# Designing a minibinder against a RelE/ParE family toxin

This site asks a binder to cover a largely nonpolar helical surface while accommodating the arginines around its rim. The target is a type II toxin-antitoxin system RelE/ParE family toxin from Sphingomonas, possibly a single domain of it. All structures and binding effects here come from computation, not experiment.

Target: MVSRRAHRDLAEIWRFGAREWGSEQAFAYAEMINAAFELLRERPEIGSGRIVGAREVRRWVVGRHAILFYKRGTDLHVVRVLHTAMDEPRHLA

Starting binder: MSEEEKEKKLYEELKEFAKDVKEKSKKSKEKAKEAYEEYEKKLKGNYNSEPVDFVFKFFDIIFKNLDFYDPEDAAELLLEIYEFLAKRLQ

Modelled complex:
Amino acid sequence: MVSRRAHRDLAEIWRFGAREWGSEQAFAYAEMINAAFELLRERPEIGSGRIVGAREVRRWVVGRHAILFYKRGTDLHVVRVLHTAMDEPRHLA
Amino acid sequence: MSEEEKEKKLYEELKEFAKDVKEKSKKSKEKAKEAYEEYEKKLKGNYNSEPVDFVFKFFDIIFKNLDFYDPEDAAELLLEIYEFLAKRLQ
């Protein structure tokens, strides 16, 4: 499940990609992120873990973005998709 | 019909698309997907433009992967994405 805030993160990535690289490259990048969601659902252990508040949040880099996620039961929960320059602890509010 | 009138009509139809998908999403994801498929066929058939094609390419990812995505959240972003692309790709 992609959070409401992560939907906004993705929309910003898509718009930036279309502006900077053009439509076809932006689409390919979006597909790459979606494939990473599938991988993390199957293999969440490949993400590096840490505690954020009361919850363990895992991190996986795809392209220039970090996927911040956790798994609850069989469900993948995507919290944020942040540019790697923005995924330091002081930017996770 | 002038190009300005066509663009204005397209924008109004995209507003209706966003509204309808949001309303249908509250009923079920299946209803939202049915609405998406109807608007995709109608709008891509009537409007052959890069911004329209781009919007539907990304919304296709969403509606093929409803296990991950929420169609209501996606529909809320539709007009923002279209408006940005229409200004930047023209």
């Amino acid at each position: 499940m992609v959070s409401r805030r992560a939907h906004r993160d993705l929309a910003e990535i898509w718009r930036f990609g279309a502006r900077e690289w053009g439509s076809e490259q932006a689409f390919a990048y979006a597909e790459m992120i979606n494939a990473a969601f599938e991988l993390l659902r199957e293999r969440p252990e490949i993400g590096s873990g840490r505690i954020v508040g009361a919850r363990e949040v895992r991190r996986w880099v795809v392209g220039r973005h970090a996927i911040l996620f956790y798994k609850r039961g069989t469900d993948l929960h995507v919290v944020r998709v942040l540019h790697t320059a923005m995924d330091e602890p002081r930017h996770l509010a | 019909m002038s190009e300005e009138e066509k663009e204005k009509k397209l924008y109004e139809e995209l507003k209706e698309f966003a509204k309808d998908v949001k309303e249908k999403s509250k009923k079920s994801k299946e209803k939202a997907k049915e609405a998406y498929e109807e608007y995709e066929k109608k709008l891509k058939g009537n409007y052959n433009s890069e911004p329209v094609d781009f919007v539907f390419k990304f919304f296709d990812i969403i509606f093929k992967n409803l296990d991950f995505y929420d169609p209501e959240d996606a529909a809320e972003l539709l007009l923002e994405i279209y408006e940005f692309l229409a200004k930047r790709l023209q």

The 90-residue binder meets the target through helices 3 and 4 and the loop between them. Each mutant carries one edit and is compared with the template, the best design so far. Residues belong to the binder unless identified as the target's.

## Alanine in place of Ile62

Ile62, on helix 3, rests against the target's Trp14. The alanine mutant is a far poorer predicted binder and has no reliable pose. A methyl group probably leaves too much of the indole ring uncovered.

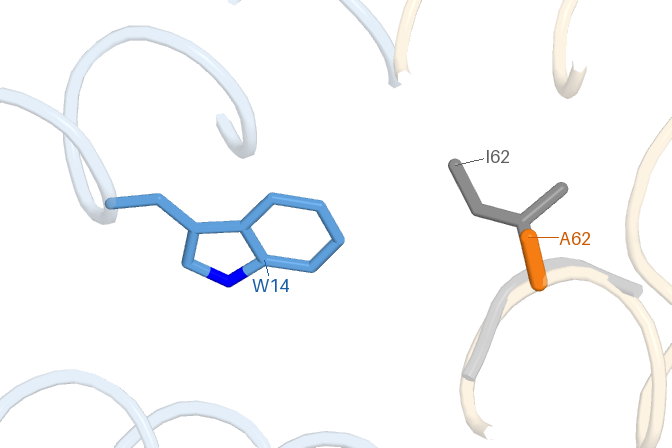
Alanine in place of Ile62 beside the target's Trp14, with the old side chain gray, the new one orange and target residues blue. In every panel, a dashed line is a polar contact in that particular model; the text goes by what most predictions agree on, which may be fewer bonds.

## Leucine in place of Phe54

Phe54, also on helix 3, touches the target's Ala18, Ser23 and Ala26. Leucine ranks higher, and this mutant becomes the template. Of those partners it keeps only Ser23, but Phe59 now reaches the target's Trp14. The smaller side chain may let the helix settle more comfortably.

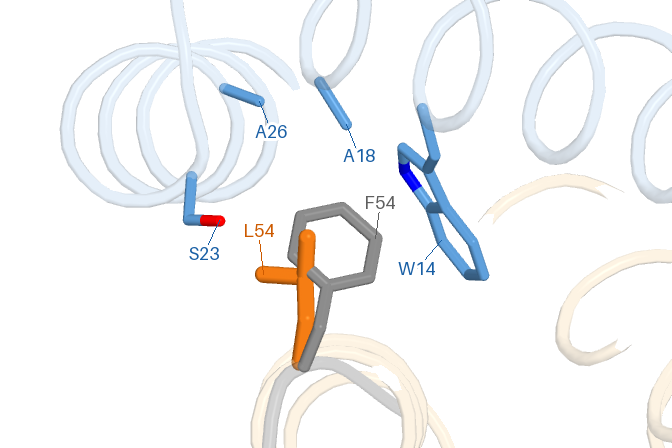
Leucine in place of Phe54, with the target's Trp14, Ala18, Ser23 and Ala26.

## Leucine in place of Ile61

Ile61 lies on helix 3 against the target's Phe27, Ala30, Glu31 and Asn34. With leucine, the design ranks far lower. Asn65 gains a hydrogen bond to the target's Asn34, but position 61 loses Glu31, and Phe58, Phe59 and Phe84 all give up contacts. Since the residues are isomers, branching pattern probably matters here.

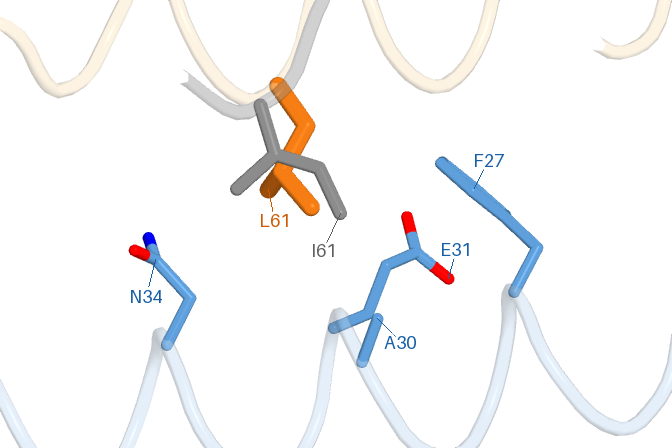
Leucine in place of Ile61, with the target's Phe27, Ala30, Glu31 and Asn34.

## Methionine in place of Tyr69

From the loop, Tyr69 contacts the target's Val2, His7 and Phe37 and hydrogen-bonds to its Asn34. Methionine gives a much poorer predicted binder, whose placement is uncertain. It offers neither a ring nor a hydroxyl, and either loss could be responsible.

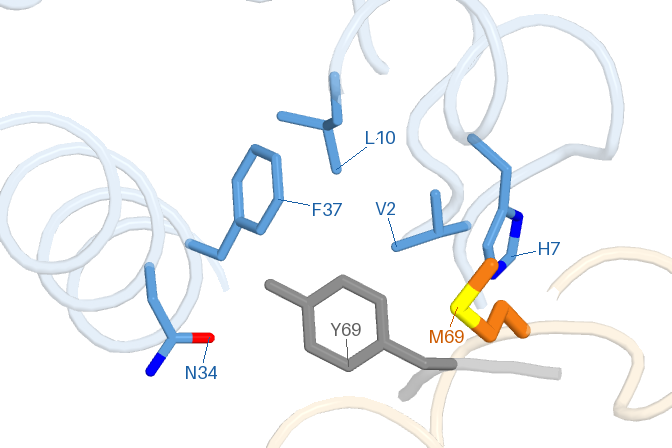
Methionine in place of Tyr69, overlaid on the template's pose near the target's Val2, His7, Asn34 and Phe37.

## Alanine in place of Leu54

The template's Leu54 sits against the target's Ser23. Alanine ranks lower, so leucine stays. The methyl only grazes Ser23, while Phe58 loses the target's Ala30 and Phe59 its Trp14. Taken with the phenylalanine result, this suggests that an intermediate size fits best.

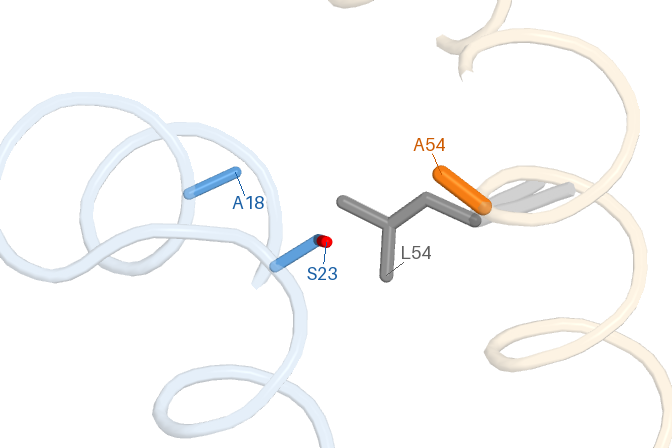
Alanine in place of Leu54, with the target's Ala18 and Ser23.

## Lysine in place of Ile81

On helix 4, Ile81 meets the target's Ala11 and Trp14. The lysine mutant ranks far lower and finds no dependable pose. A long, charged side chain is probably unwelcome on this nonpolar patch, especially near the target's Arg15.

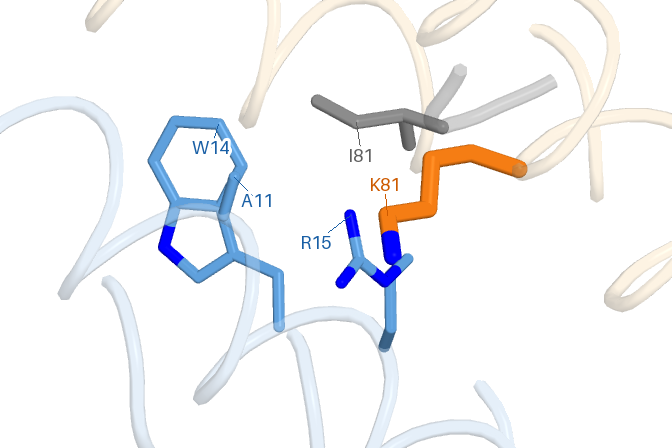
Lysine in place of Ile81, overlaid on the template's pose near the target's Ala11, Trp14 and Arg15.

## Valine in place of Phe58

Phe58 extends from helix 3 across the target's Trp14, Ala26, Phe27 and Ala30. Valine makes a far poorer predicted binder. It touches only Trp14, which Phe59 no longer reaches, and appears too short to span the surface.

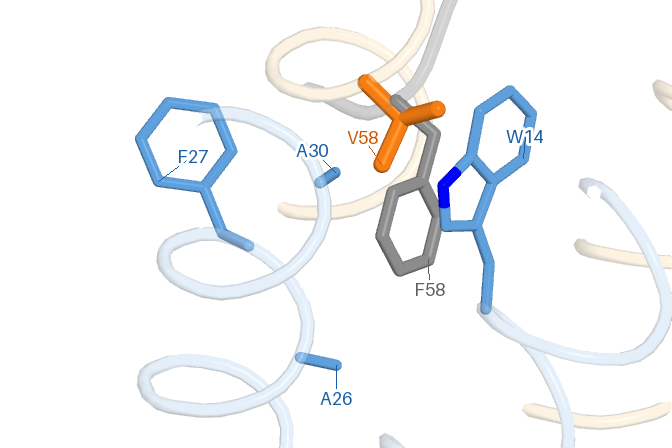
Valine in place of Phe58, with the target's Trp14, Ala26, Phe27 and Ala30.

## Serine in place of Asp73

Asp73, on helix 4, lies against the target's Arg4 and His7 and forms a salt bridge with the arginine. This mutant ranks much lower. Serine retains only His7, and neighboring contacts along the helix rearrange. Losing the charge pair is a likely cause.

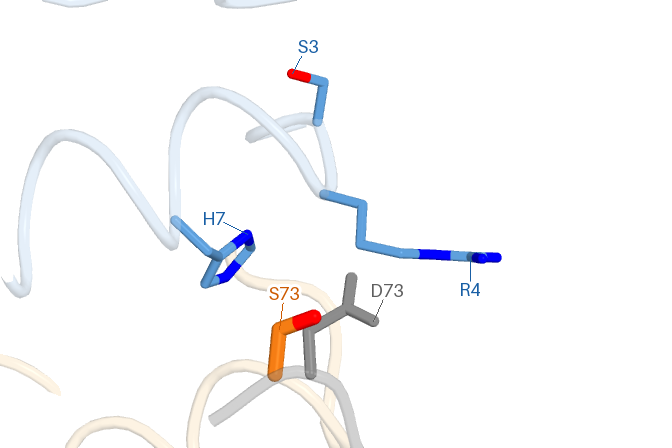
Serine in place of Asp73, with the target's Ser3, Arg4 and His7.

## Phenylalanine in place of Glu80

Further along helix 4, Glu80 forms a salt bridge with the target's Arg15. Phenylalanine yields a far poorer predicted binder with no trustworthy pose. A bulky neutral ring presumably cannot replace a carboxylate among arginines.

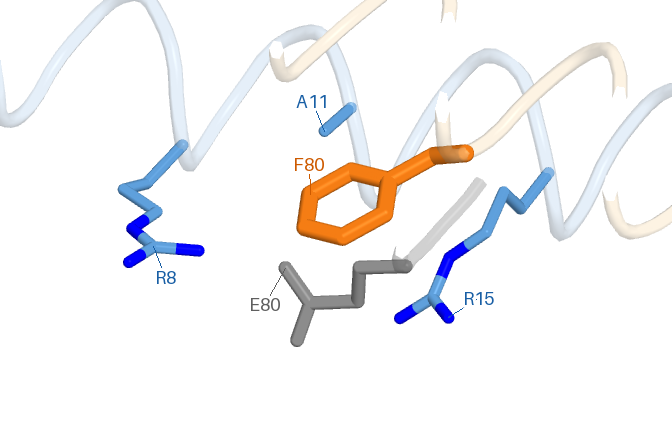
Phenylalanine in place of Glu80, with the target's Arg8, Ala11 and Arg15.

## Serine in place of Leu89

Leu89, near the end of helix 4, has no lasting contact with the target. The serine mutant ranks far lower. Serine makes none either, though Leu77 gains the target's Ala11 and Phe59 loses its Trp14. These contacts do not explain so large a drop, which might reflect the binder's own folding.

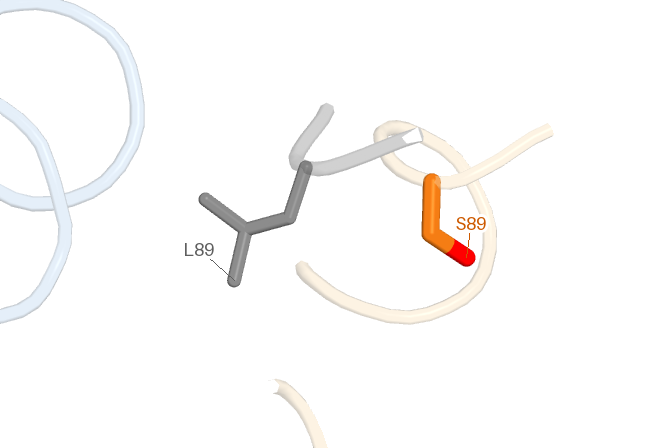
Serine in place of Leu89, with the template overlaid on the mutant's pose and no target residue close enough to draw.

## Glutamate in place of Asp70

Asp70, in the loop, makes a backbone hydrogen bond with the target's His7. Glutamate is a much poorer predicted binder. That bond survives and Leu54 and Leu77 gain contacts, but Asp67 loses its salt bridge to the target's Arg41, and Asp73 and Phe59 lose packing. Aspartate's particular geometry may help shape the loop.

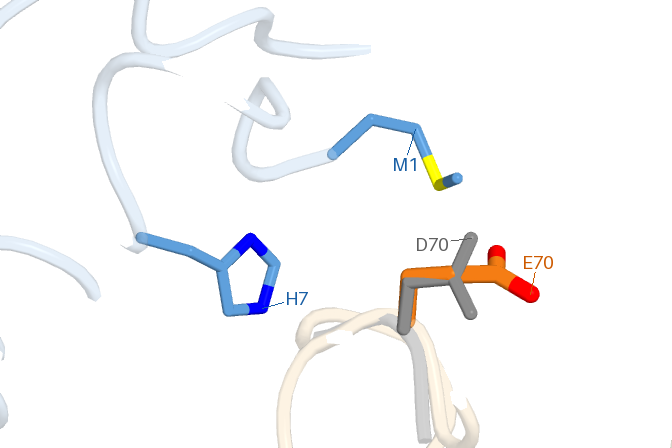
Glutamate in place of Asp70, with the target's Met1 and His7.

## Methionine in place of Phe84

Phe84, on helix 4, leans on the target's Arg15 and Arg19. With methionine the design ranks far lower. Only the Arg15 contact remains, and Phe59 and Phe68 also lose contacts. An aromatic face probably suits these arginines better, offering broad packing and possible cation-π attraction.

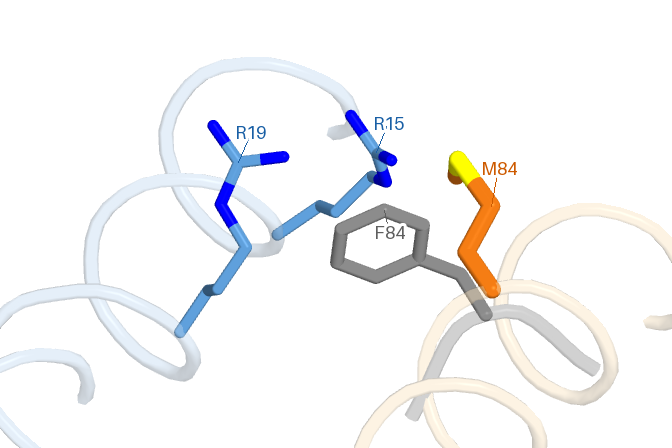
Methionine in place of Phe84, with the target's Arg15 and Arg19.

## Methionine in place of Phe58

The template's Phe58 covers the target's Trp14, Ala26, Phe27 and Ala30. A far poorer predicted binder results from methionine, which, like valine, keeps only Trp14. Glu50 gains the target's Ser23, but Asp73 loses its salt bridge and Phe59 its packing. Hydrophobic length alone seems insufficient.

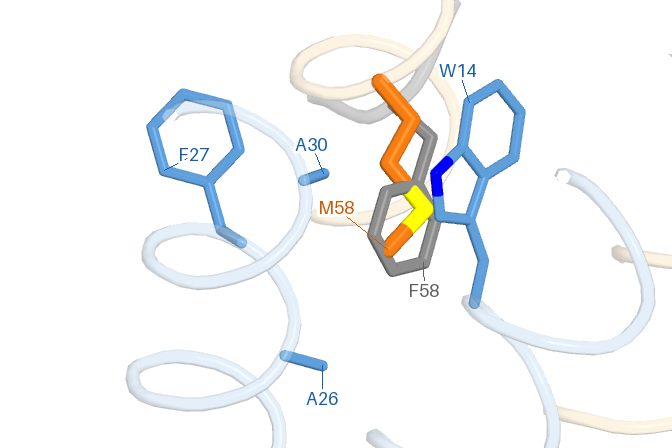
Methionine in place of Phe58, with the target's Trp14, Ala26, Phe27 and Ala30.

## Glutamate in place of Phe68

In the loop, Phe68 nestles against the target's Phe37, Arg41 and Leu76, while its backbone hydrogen-bonds to that of the target's Val2. Glutamate ranks far lower, with no well-defined pose. Despite the nearby arginine, the pocket is probably too nonpolar for a carboxylate.

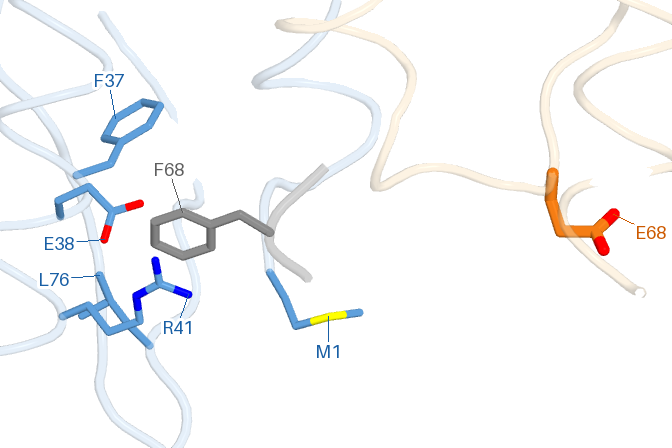
Glutamate in place of Phe68, overlaid on the template's pose near the target's Phe37, Glu38, Arg41 and Leu76.

## Methionine in place of Phe68

This edit alters the same ring, which touches the target's Phe37, Arg41 and Leu76. The mutant is a much poorer predicted binder. Methionine preserves the backbone bond and contacts the target's Val2, Phe37 and Arg41, but misses Leu76. The pocket appears to need the ring's shape as well as its hydrophobicity.

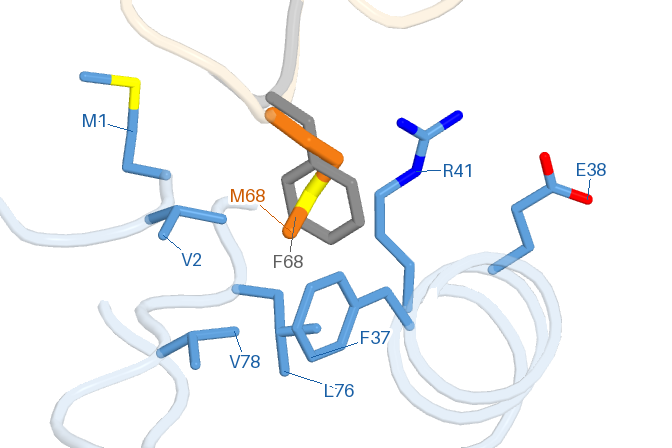
Methionine in place of Phe68, with the target's Val2, Phe37, Arg41 and Leu76.

## Tyrosine in place of Phe58

Tyrosine adds a hydroxyl to the ring that lies among the target's Trp14, Ala26, Phe27 and Ala30. It ranks far lower. Again only the Trp14 contact persists, and Phe59 loses its own. Together, the substitutions suggest a close fit for an unsubstituted phenyl ring.

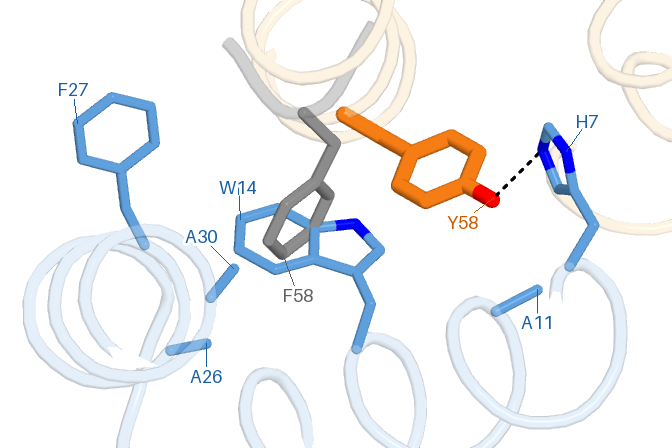
Tyrosine in place of Phe58, with the target's Trp14, Ala26, Phe27 and Ala30.

## Glutamine in place of Asn65

Asn65, in the loop, only brushes the target's Asn34 and Glu38. Glutamine produces a far poorer predicted binder that cannot be placed reliably. Such faint contacts do not account for this, though asparagine may support the turn.

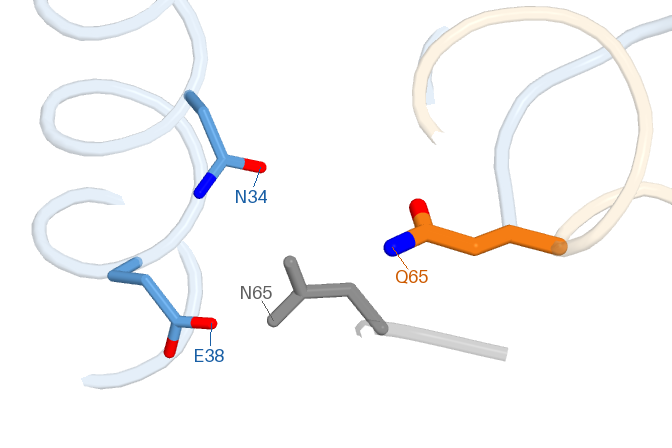
Glutamine in place of Asn65, overlaid on the template's pose near the target's Asn34 and Glu38.

## Threonine in place of Asp70

Asp70's link to the target is its backbone hydrogen bond with His7. The threonine mutant ranks much lower, and its pose is unresolved. Since glutamate keeps the charge and also ranks far lower, the loop probably depends on aspartate's shape.

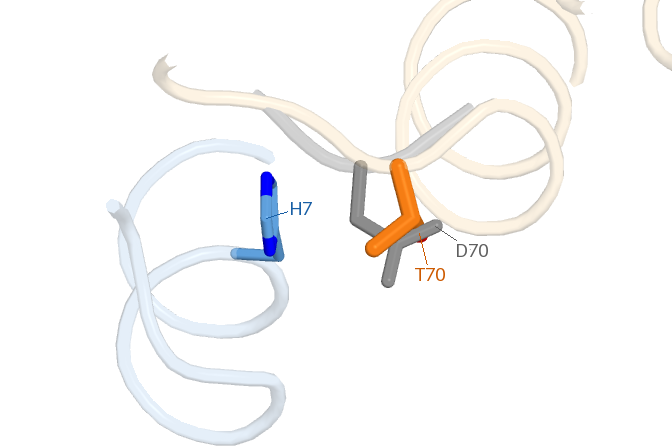
Threonine in place of Asp70, with the target's His7.

## Valine in place of Ile81

Valine removes one carbon from Ile81, which contacts the target's Ala11 and Trp14. This mutant is a better predicted binder and becomes the template. Val81 only skims the target's Ala11 and Arg15, while Phe68 gains packing against its Val2 and Val78. Unlike lysine, valine keeps the position nonpolar, and its smaller size may let the loop seat more deeply.

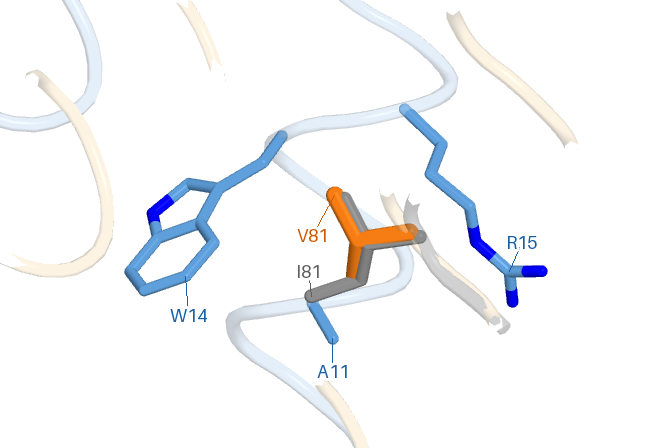
Valine in place of Ile81, with the target's Ala11, Trp14 and Arg15.

## The resulting design

The best design carries leucine in place of Phe54 and valine in place of Ile81. It ranks far higher than the start, and its interface is predicted with confidence.

Final binder: MSEEEKEKKLYEELKEFAKDVKEKSKKSKEKAKEAYEEYEKKLKGNYNSEPVDLVFKFFDIIFKNLDFYDPEDAAELLLEVYEFLAKRLQ

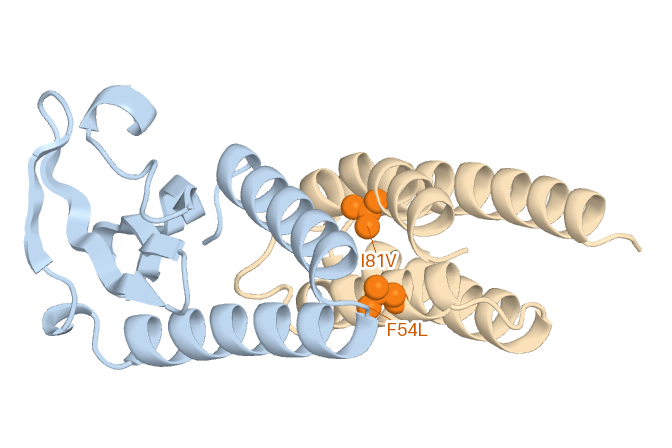
The final complex, with the target pale blue, the binder pale orange and the changed side chains, Leu54 and Val81, as orange spheres.

## What this target wants

The predictions favor a closely fitted nonpolar center: Phe58, Ile61 and Ile62 over the target's Trp14, Phe27 and Ala30. Phe59 also reaches Trp14 in both improved templates, but is never tested directly. Beside this center, moderate aliphatic side chains do best, with leucine at 54 and valine at 81.

In the loop, the predictions favor Phe68 against the target's Phe37 and Leu76, Tyr69 bonded to its Asn34, and Asn65 and Asp70 unchanged. Along helix 4, they favor the acidic Asp73 and Glu80 facing the target's Arg4, Arg8 and Arg15, and the aromatic Phe84 against its Arg15 and Arg19.

They argue against charges on nonpolar patches, methionine in place of the interface rings, and removal of those acids. Even conservative swaps at 58, 61, 65 and 70 rank far lower, as does serine at 89, so neither chemical similarity nor distance from the target makes an edit safe.